Side-chain replacements in a nanobody against a STAS/SEC14 domain protein

The target was a STAS/SEC14 domain-containing protein from Chromatiales, and the sequence used may represent just one of its domains.

Target sequence: MPAVFESVLDGTLVFRVSGKLHADDFLSAWHAGEEQIREEGSICILVIYDGFEGWDDDLIGEVSNPGFMEEQDDLIEKIAVVGEERWREPTELFMLKGLRKAAVEYFEPGQESLARAWLEA

The binder was a nanobody of 118 residues, numbered sequentially along the chain rather than by an antibody convention.

Starting sequence: EVQLQASGGGLVQPGGSLRLSCAASGIISSSFLSSWYRQAPGKQREVVATILGGIRPVYQDSVEGRFTISRDMAKNTVYLQMNSLKPEDTAVYFCNAIHLSTTGYNYWGQGTQVTVSS

Co-folded model of the target and the binder:
Amino acid sequence: MPAVFESVLDGTLVFRVSGKLHADDFLSAWHAGEEQIREEGSICILVIYDGFEGWDDDLIGEVSNPGFMEEQDDLIEKIAVVGEERWREPTELFMLKGLRKAAVEYFEPGQESLARAWLEA
Amino acid sequence: EVQLQASGGGLVQPGGSLRLSCAASGIISSSFLSSWYRQAPGKQREVVATILGGIRPVYQDSVEGRFTISRDMAKNTVYLQMNSLKPEDTAVYFCNAIHLSTTGYNYWGQGTQVTVSS
């Protein structure tokens, strides 16, 4: 199952990602979530890994393009990811933790409630 | 298995330049995300620059405009060109590579000391 935009909750876009993440799945899920943005201002993102198997080469190629999602970056205040420990470091680097304005935090499986609380803080 | 070796550190005066190299022994593909980190005495390790897909660089605000990350696929080497160095840049610098499209294996090189002082 690919990446899916699941819902908007109090200004937080919620995505579920399973299997190998491809460029078209990523972009389709983002576009679906982006359509739900109601106000000019910051948003938060929650990503839930459910059997995640990494990023496909086509997505890596897409994010390498200059200017990829630069306009959207200004909107994002916080990103929380819930997933297995083996994906923590690659995810934090992929999400540019420490190199972007948005705060990025990674949570273990079963910590979805903690992730949501962190996003609301 | 990939092994990384960082080199090129040294002592320079403020305003000086250094070029760090991170040579890989093993196969590095465009699917690797490569980064430079630094750790100053008494501080936590911080990411300085990352090169996405071997093409798109991203920098920490404090070094943007002064540092340039690049990758030579033919030489299997990642570089960090550091210009206009400041005492605040003094740290041990580490290189890192993560394979994004398989299991997320994270490979670290040994550090190289950079010292900027008058």
């Amino acid at each position: 199952m690919p990446a899916v935009f699941e819902s908007v909750l109090d200004g937080t876009l919620v995505f579920r990602v399973s299997g190998k993440l491809h460029a078209d799945d990523f972009l389709s899920a983002w576009h679906a979530g982006e359509e739900q943005i109601r106000e000019e201002g910051s948003i938060c993102i929650l990503v839930i890994y459910d059997g995640f198997e990494g990023w496909d080469d086509d997505l890596i190629g897409e994010v390498s393009n200059p200017g990829f999602m630069e306009e959207q970056d200004d909107l994002i205040e916080k990103i929380a990811v819930v997933g297995e420990e083996r994906w923590r470091e690659p995810t934090e680097l992929f999400m540019l933790k420490g190199l972007r304005k948005a705060a990025v935090e990674y949570f273990e499986p079963g910590q979805e409630s903690l992730a949501r609380a962190w996003l609301e803080a | 298995e990939v092994q990384l070796q960082a080199s090129g550190g040294g002592l320079v005066q403020p305003g000086g330049s250094l070029r760090l190299s991170c040579a890989a022994s093993g196969i590095i593909s465009s699917s690797f995300l490569s980064s430079w980190y630094r750790q100053a005495p008494g501080k936590q390790r911080e990411v300085v620059a990352t090169i996405l897909g071997g093409i798109r660089p991203v920098y920490q605000d404090s070094v943007e405009g002064r540092f340039t990350i690049s990758r030579d696929m033919a030489k299997n080497t990642v570089y960090l060109q550091m210009n206009s160095l400041k005492p605040e840049d003094t740290a041990v610098y580490f290189c890192n590579a993560i394979h994004l499209s398989t299991t997320g294996y994270n490979y670290w090189g040994q550090g190289t000391q950079v010292t900027v002082s008058s």

The site on the target combined helical residues, including Ile60, Val63, Trp87, Pro90, Leu93 and Phe94, with loop residues such as Trp55, Leu96 and Leu99. Charged groups from Lys20, Asp57, Arg86 and Glu89 accompanied this nonpolar surface. All structures and outcomes here were computed, and none was measured in an experiment.

Each step modified the best design up to that point, called the reference. Replacements always refer to the nanobody.

1. Ile28Leu and Ser31Asn were made together in CDR1. Ile28 had no lasting contact with the target, and Ser31 only grazed the target's Asp57 and Ile60. Predicted affinity following the pair turned out about the same, so the starting design remained the reference. Asn31 formed a hydrogen bond to Asp57, while Leu28 stayed out of contact. An exposed hydrogen bond may do little more than replace one with water.

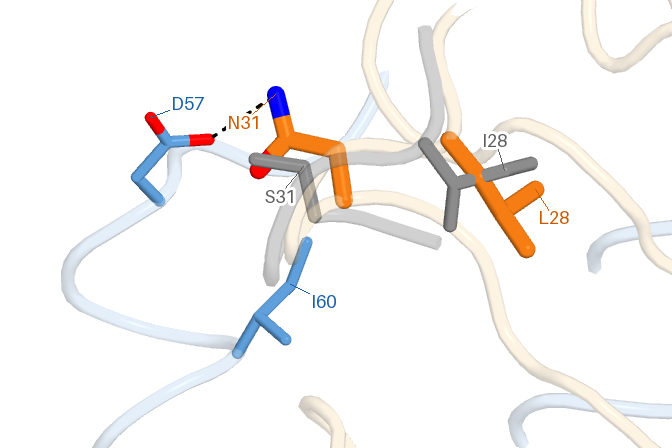
Ser31Asn and Ile28Leu with the target's Asp57 and Ile60; in the close-ups, old side chains are gray, new ones orange and target residues blue. Dashes in these pictures mark polar contacts in a single prediction; the text goes by what most predictions agree on, which may be fewer bonds.

2. Ser101Ile replaced a CDR3 serine that hydrogen-bonded to the target's Asp57 and, through its backbone, to Lys20. In silico, affinity declined relative to the reference, and the replacement was dropped. Isoleucine kept the backbone bond but merely rested against Asp57. That carboxylate probably fared poorly with a hydrocarbon in place of a polar partner.

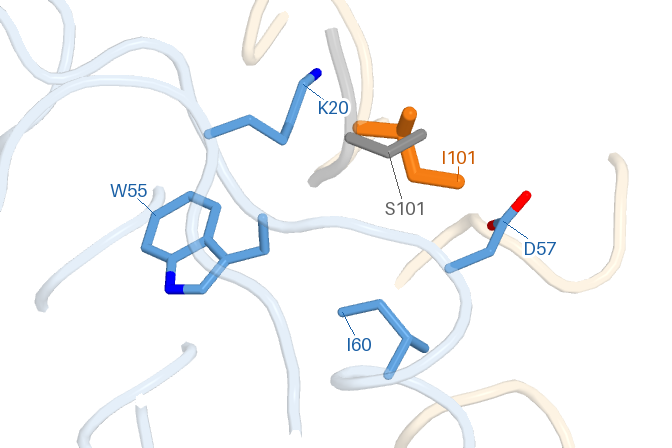
Ser101Ile with the target's Lys20, Trp55, Asp57 and Ile60.

3. Val58Ala shortened a CDR2 side chain lying against the target's Leu96 and Leu99. The replacement boosted predicted affinity and became the reference. Alanine still touched both leucines. The nanobody's Thr50 now reached target Leu99, and its Leu52 reached Ile60 and Val63, although Val47 lost target Gly98 and Gly53 lost a backbone hydrogen bond to target Ser64. The smaller residue plausibly let CDR2 settle more closely onto the nonpolar surface.

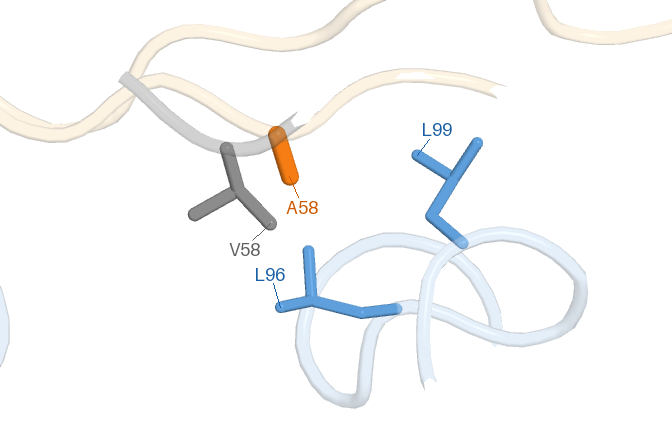
Val58Ala with the target's Leu96 and Leu99.

4. Leu100Phe enlarged a CDR3 residue that nestled against the target's Trp55, Ile60 and Phe94 and shared a backbone hydrogen bond with Trp55. Swapping in phenylalanine left a weaker predicted binder, which was set aside. The ring kept those contacts and added the target's Pro90 and Leu93, but the nanobody's Arg56 lost its bond to the backbone of target Asn65. The extra bulk may have shifted the fit elsewhere.

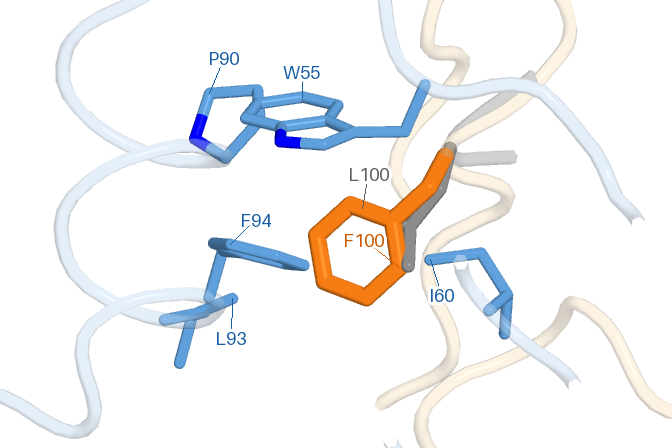
Leu100Phe with the target's Trp55, Ile60, Pro90, Leu93 and Phe94.

5. Ser35Asp put a charge at a CDR1 position that just brushed the target's Leu93. In this variant, modelled binding was weaker than in the reference, which was retained. Aspartate made fuller contact with Leu93, but a leucine cannot repay a carboxylate for the water it sheds, which likely explained the loss.

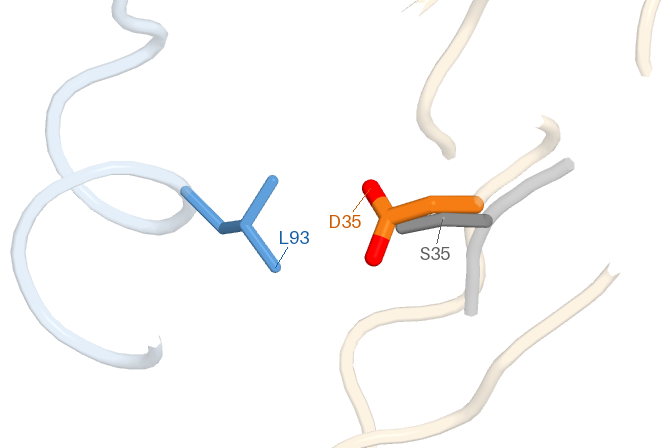
Ser35Asp with the target's Leu93.

6. Leu52Trp and Tyr59Arg were combined in CDR2. Leu52 lay against the target's Ile60, Val63 and Ser64, whereas Tyr59 scarcely reached Leu99. Predicted affinity turned out far lower, and neither was kept. Trp52 held on to Val63 but traded Ile60 and Ser64 for the target's Phe94 and Leu96, and Arg59 remained peripheral. The nanobody's Gly53 regained its bond to Ser64, but its Leu100 lost Phe94 and its Arg56 lost the bond to target Asn65. Crowding by the indole was a plausible cause, though the two replacements were not separated.

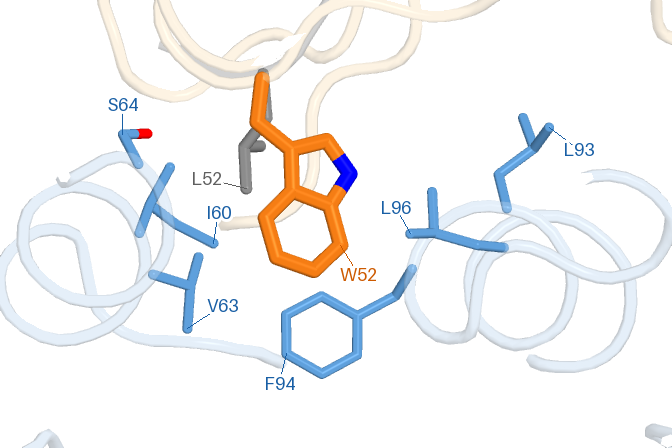
Leu52Trp with the target's Ile60, Val63, Ser64, Leu93, Phe94 and Leu96.

7. Arg56His was paired with Ala58Val. Arg56 hydrogen-bonded to the target backbone at Val63, Asn65 and Phe68 and leaned on Ser64, while Ala58 touched Leu96 and Leu99. In silico, affinity fell far below that of the reference, and the pair was rejected. His56 touched the target's Ser64 and Pro66 but made none of the three bonds. Val58 kept both leucines, and the nanobody's Leu100 lost target Phe94. Histidine lacks arginine's reach and its several donors, and valine reversed step 3, so both probably contributed.

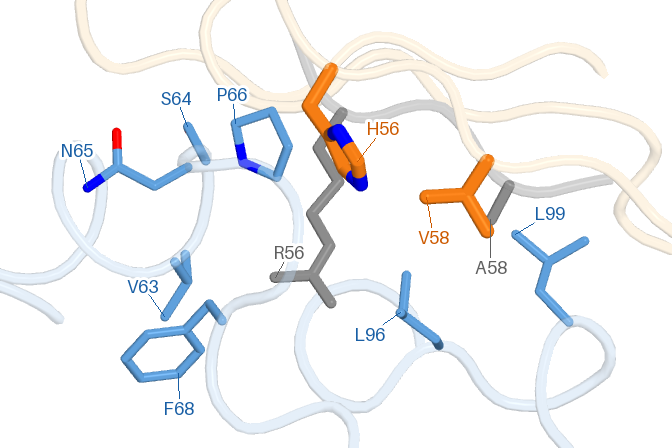
Arg56His and Ala58Val with the target's Val63, Ser64, Asn65, Pro66, Phe68, Leu96 and Leu99.

8. Leu33Ile reshaped a CDR1 side chain resting on the target's Leu93. The replacement raised predicted affinity and was carried forward into the reference. Isoleucine kept the Leu93 contact, and the nanobody's Ile98 gained one with target Glu89. Branching nearer the backbone may have improved the local fit, although the contacts changed too little to settle the reason.

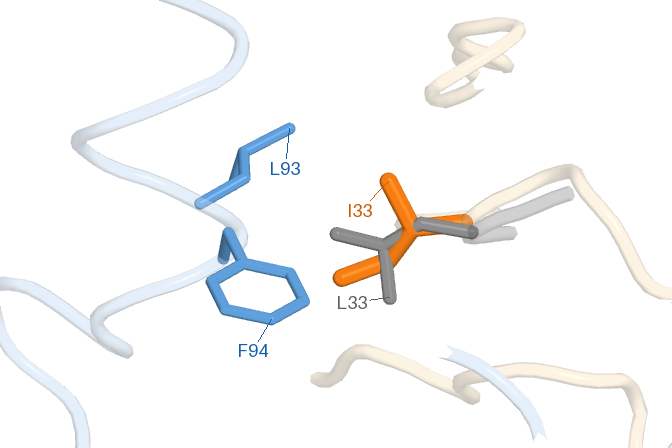
Leu33Ile with the target's Leu93 and Phe94.

9. Ile98Leu altered a CDR3 residue that spanned the target's Glu89, Pro90 and Leu93. Swapping in leucine was predicted to weaken binding, so isoleucine stayed. Leu98 touched Pro90 and Leu93 but no longer Glu89. With size and polarity unchanged, isoleucine's shape presumably suited this stretch of helix better.

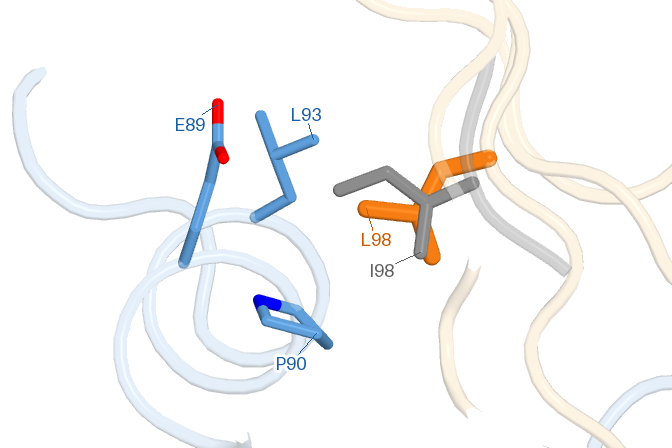
Ile98Leu with the target's Glu89, Pro90 and Leu93.

10. Ser31Asn was made alone, in a reference whose Ser31 now hydrogen-bonded to the target's Asp57. Computed binding was weaker in the variant, and it was discarded. Asparagine kept the bond and also pressed against Asp57. Unlike in step 1, serine already supplied this bond, so the larger residue may have added only crowding.

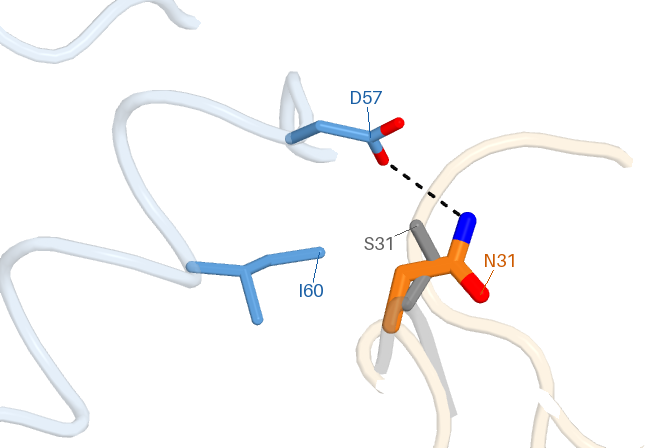
Ser31Asn with the target's Asp57 and Ile60.

11. Ser101Asn revisited the serine bonded to the target's Lys20 and Asp57. Predicted affinity turned out essentially unchanged, and the reference stood. Asparagine preserved both bonds, added another to Lys20 and touched the target's Asp56. Taken with step 2, this suggested that the position needed a polar partner for Asp57, with little to gain from further contacts.

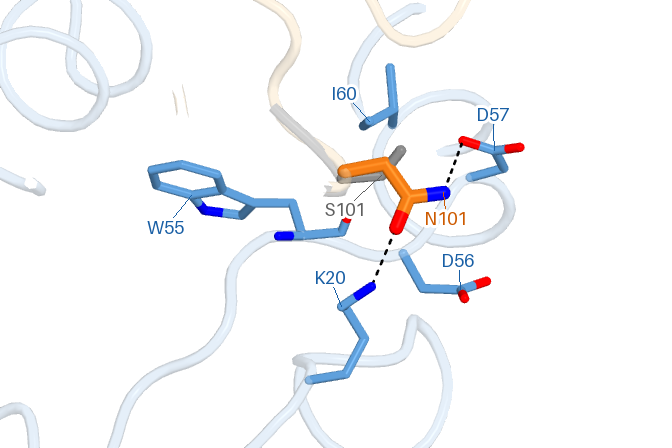
Ser101Asn with the target's Lys20, Trp55, Asp56, Asp57 and Ile60.

12. Gly104Phe added a ring where CDR3 only skimmed the target's Arg86, Trp87 and Pro90. In silico, affinity declined, and glycine was retained. Phe104 lay on Pro90, and the nanobody picked up contacts with target Asp57 and Ser64. However, its Ile33, Thr50 and Leu52 lost the target's Leu93, Leu99 and Ile60, respectively. The ring, or the loss of glycine's flexibility, may have tilted the nanobody off its nonpolar footing.

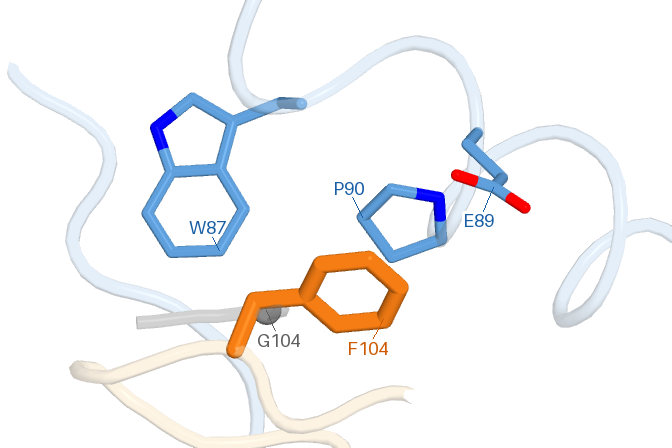
Gly104Phe with the target's Trp87, Glu89 and Pro90.

13. Ala58Pro replaced the alanine touching the target's Leu96 and Leu99. It severely compromised predicted affinity and was not adopted. Proline lost Leu96 and hardly reached Leu99, while the nanobody's Arg56 lost its bond to target Val63 and its contact with Ser64. Proline restricts the backbone and lacks an amide hydrogen, so it probably distorted this part of CDR2.

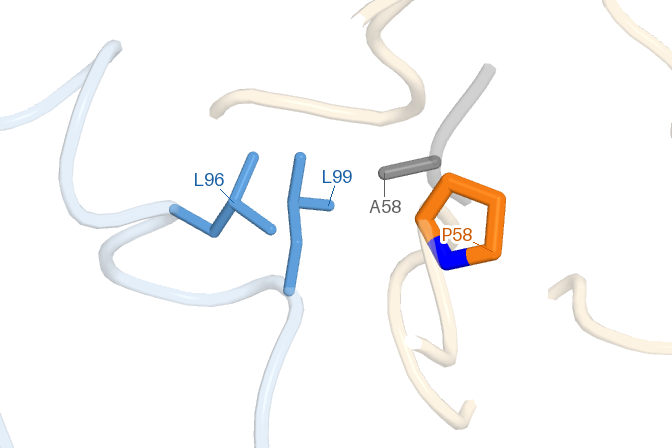
Ala58Pro with the target's Leu96 and Leu99.

14. Ser35Ile changed the serine at the fringe of the target's Leu93. Swapping in isoleucine left an about equally good binder by prediction, so the reference kept serine. Ile35 sat against Leu93, and new hydrogen bonds joined the nanobody's Tyr37 to target Glu89 and its Ser101 to the backbone of target Trp55. The contacts did not explain the lack of gain, but this tolerance implicated charge rather than size in step 5.

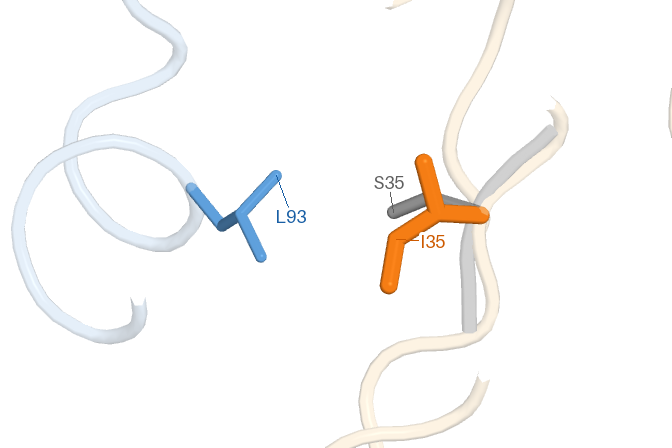
Ser35Ile with the target's Leu93.

15. Leu52Arg was combined with Thr103Ile. Leu52 touched the target's Ile60 and Val63, and Thr103 in CDR3 lightly brushed Trp87. Modelled binding was weaker than in the reference, and both were dropped. Arg52 hydrogen-bonded to the target backbone at Val63 and Phe94 and touched Val63 and Leu96, but gave up Ile60. Ile103 met the target's Arg86 and Trp87. Elsewhere the nanobody gained contacts at Ile55 and Leu100, while its Ile33 lost target Leu93 and its Ile98 lost target Glu89. Placing a charge among nonpolar residues may have been costly, but neither replacement was tested alone.

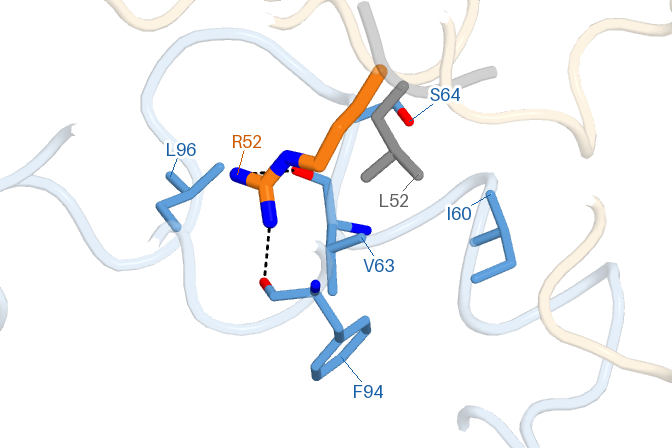
Leu52Arg with the target's Ile60, Val63, Ser64, Phe94 and Leu96.

16. Thr102Ser and Thr103Val changed adjacent CDR3 threonines. Both had faint contact with the target's Trp87, and Thr102 also with Glu53. Predicted affinity following the pair turned out higher, making it the new reference. Val103 rested on the target's Arg86 and Trp87, while Ser102 still only grazed Trp87. The nanobody's Ser101 gained a bond to the backbone of target Trp55, and its Ile98 lost target Leu93. Valine's methyl may suit the indole better than threonine's hydroxyl, though the credit belonged to the pair.

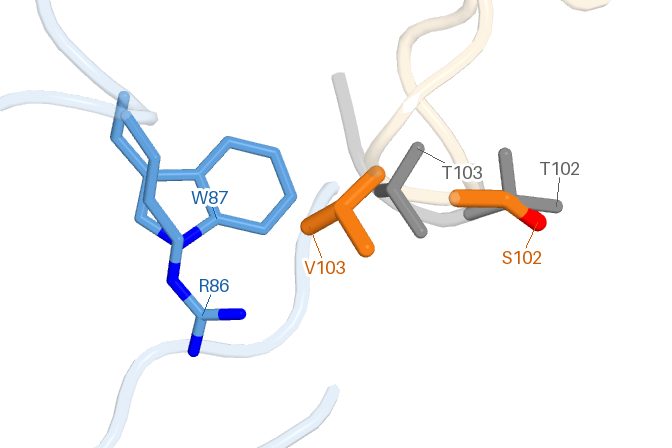
Thr102Ser and Thr103Val with the target's Arg86 and Trp87.

17. Ser31Asn and Ile98Leu were made together. Ser31 was bonded to the target's Asp57, and Ile98 touched Glu89 and Pro90. In silico, affinity dropped far below that of the reference, which stayed in place. Asn31 kept the bond and pressed on Asp57, and Leu98 added target Leu93. Yet the nanobody's Leu52 lost target Ile60 and its backbone bond to Ser64, and its Arg56 lost the bond to target Asn65. Each replacement had been unfavorable alone, and together they appeared to unseat CDR2.

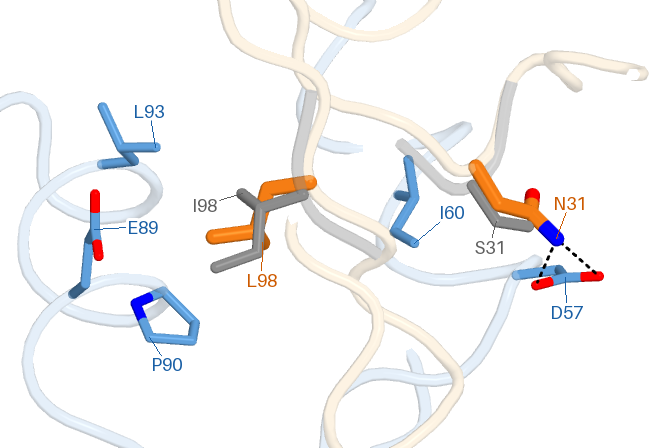
Ser31Asn and Ile98Leu with the target's Asp57, Ile60, Glu89, Pro90 and Leu93.

The best design was the reference from step 16, carrying Leu33Ile, Val58Ala, Thr102Ser and Thr103Val. It was predicted to bind far better than the starting nanobody, and its interface was modelled with confidence.

Final sequence: EVQLQASGGGLVQPGGSLRLSCAASGIISSSFISSWYRQAPGKQREVVATILGGIRPAYQDSVEGRFTISRDMAKNTVYLQMNSLKPEDTAVYFCNAIHLSSVGYNYWGQGTQVTVSS

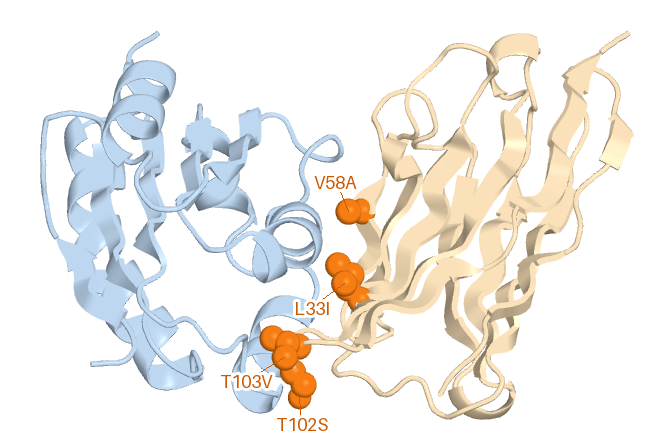
The final complex, with the target pale blue, the nanobody pale orange and the side chains that differ from the start shown as orange spheres.

The predictions favored closely fitting aliphatic side chains over the target's nonpolar surface. On the nanobody, these were Ile33 against target Leu93, Leu52 against Ile60 and Val63, a small Ala58 against Leu96 and Leu99, Ile98 against Glu89 and Pro90, and Leu100 among Trp55, Ile60, Pro90 and Phe94. Val103, introduced together with Ser102, extended this coverage to the target's Arg86 and Trp87.

Around that core, the favored design placed hydrogen-bond donors. The nanobody's Arg56 reached the target backbone at Val63, Asn65 and Phe68, and its Asn106 bonded to target Glu89. Its Ser31 and Ser101 served target Asp57, with asparagine tolerated at 101.

The predictions disfavored aromatic bulk at nanobody positions 100 and 104, a negative charge at 35, proline at 58, leucine at 98, isoleucine at 101, and asparagine at 31 once serine made the bond. Variants replacing Leu52 or Arg56 also fared worse, although each carried a second change. Added local contacts often came with losses elsewhere, and the predicted gains came from modest changes in size, shape and polarity.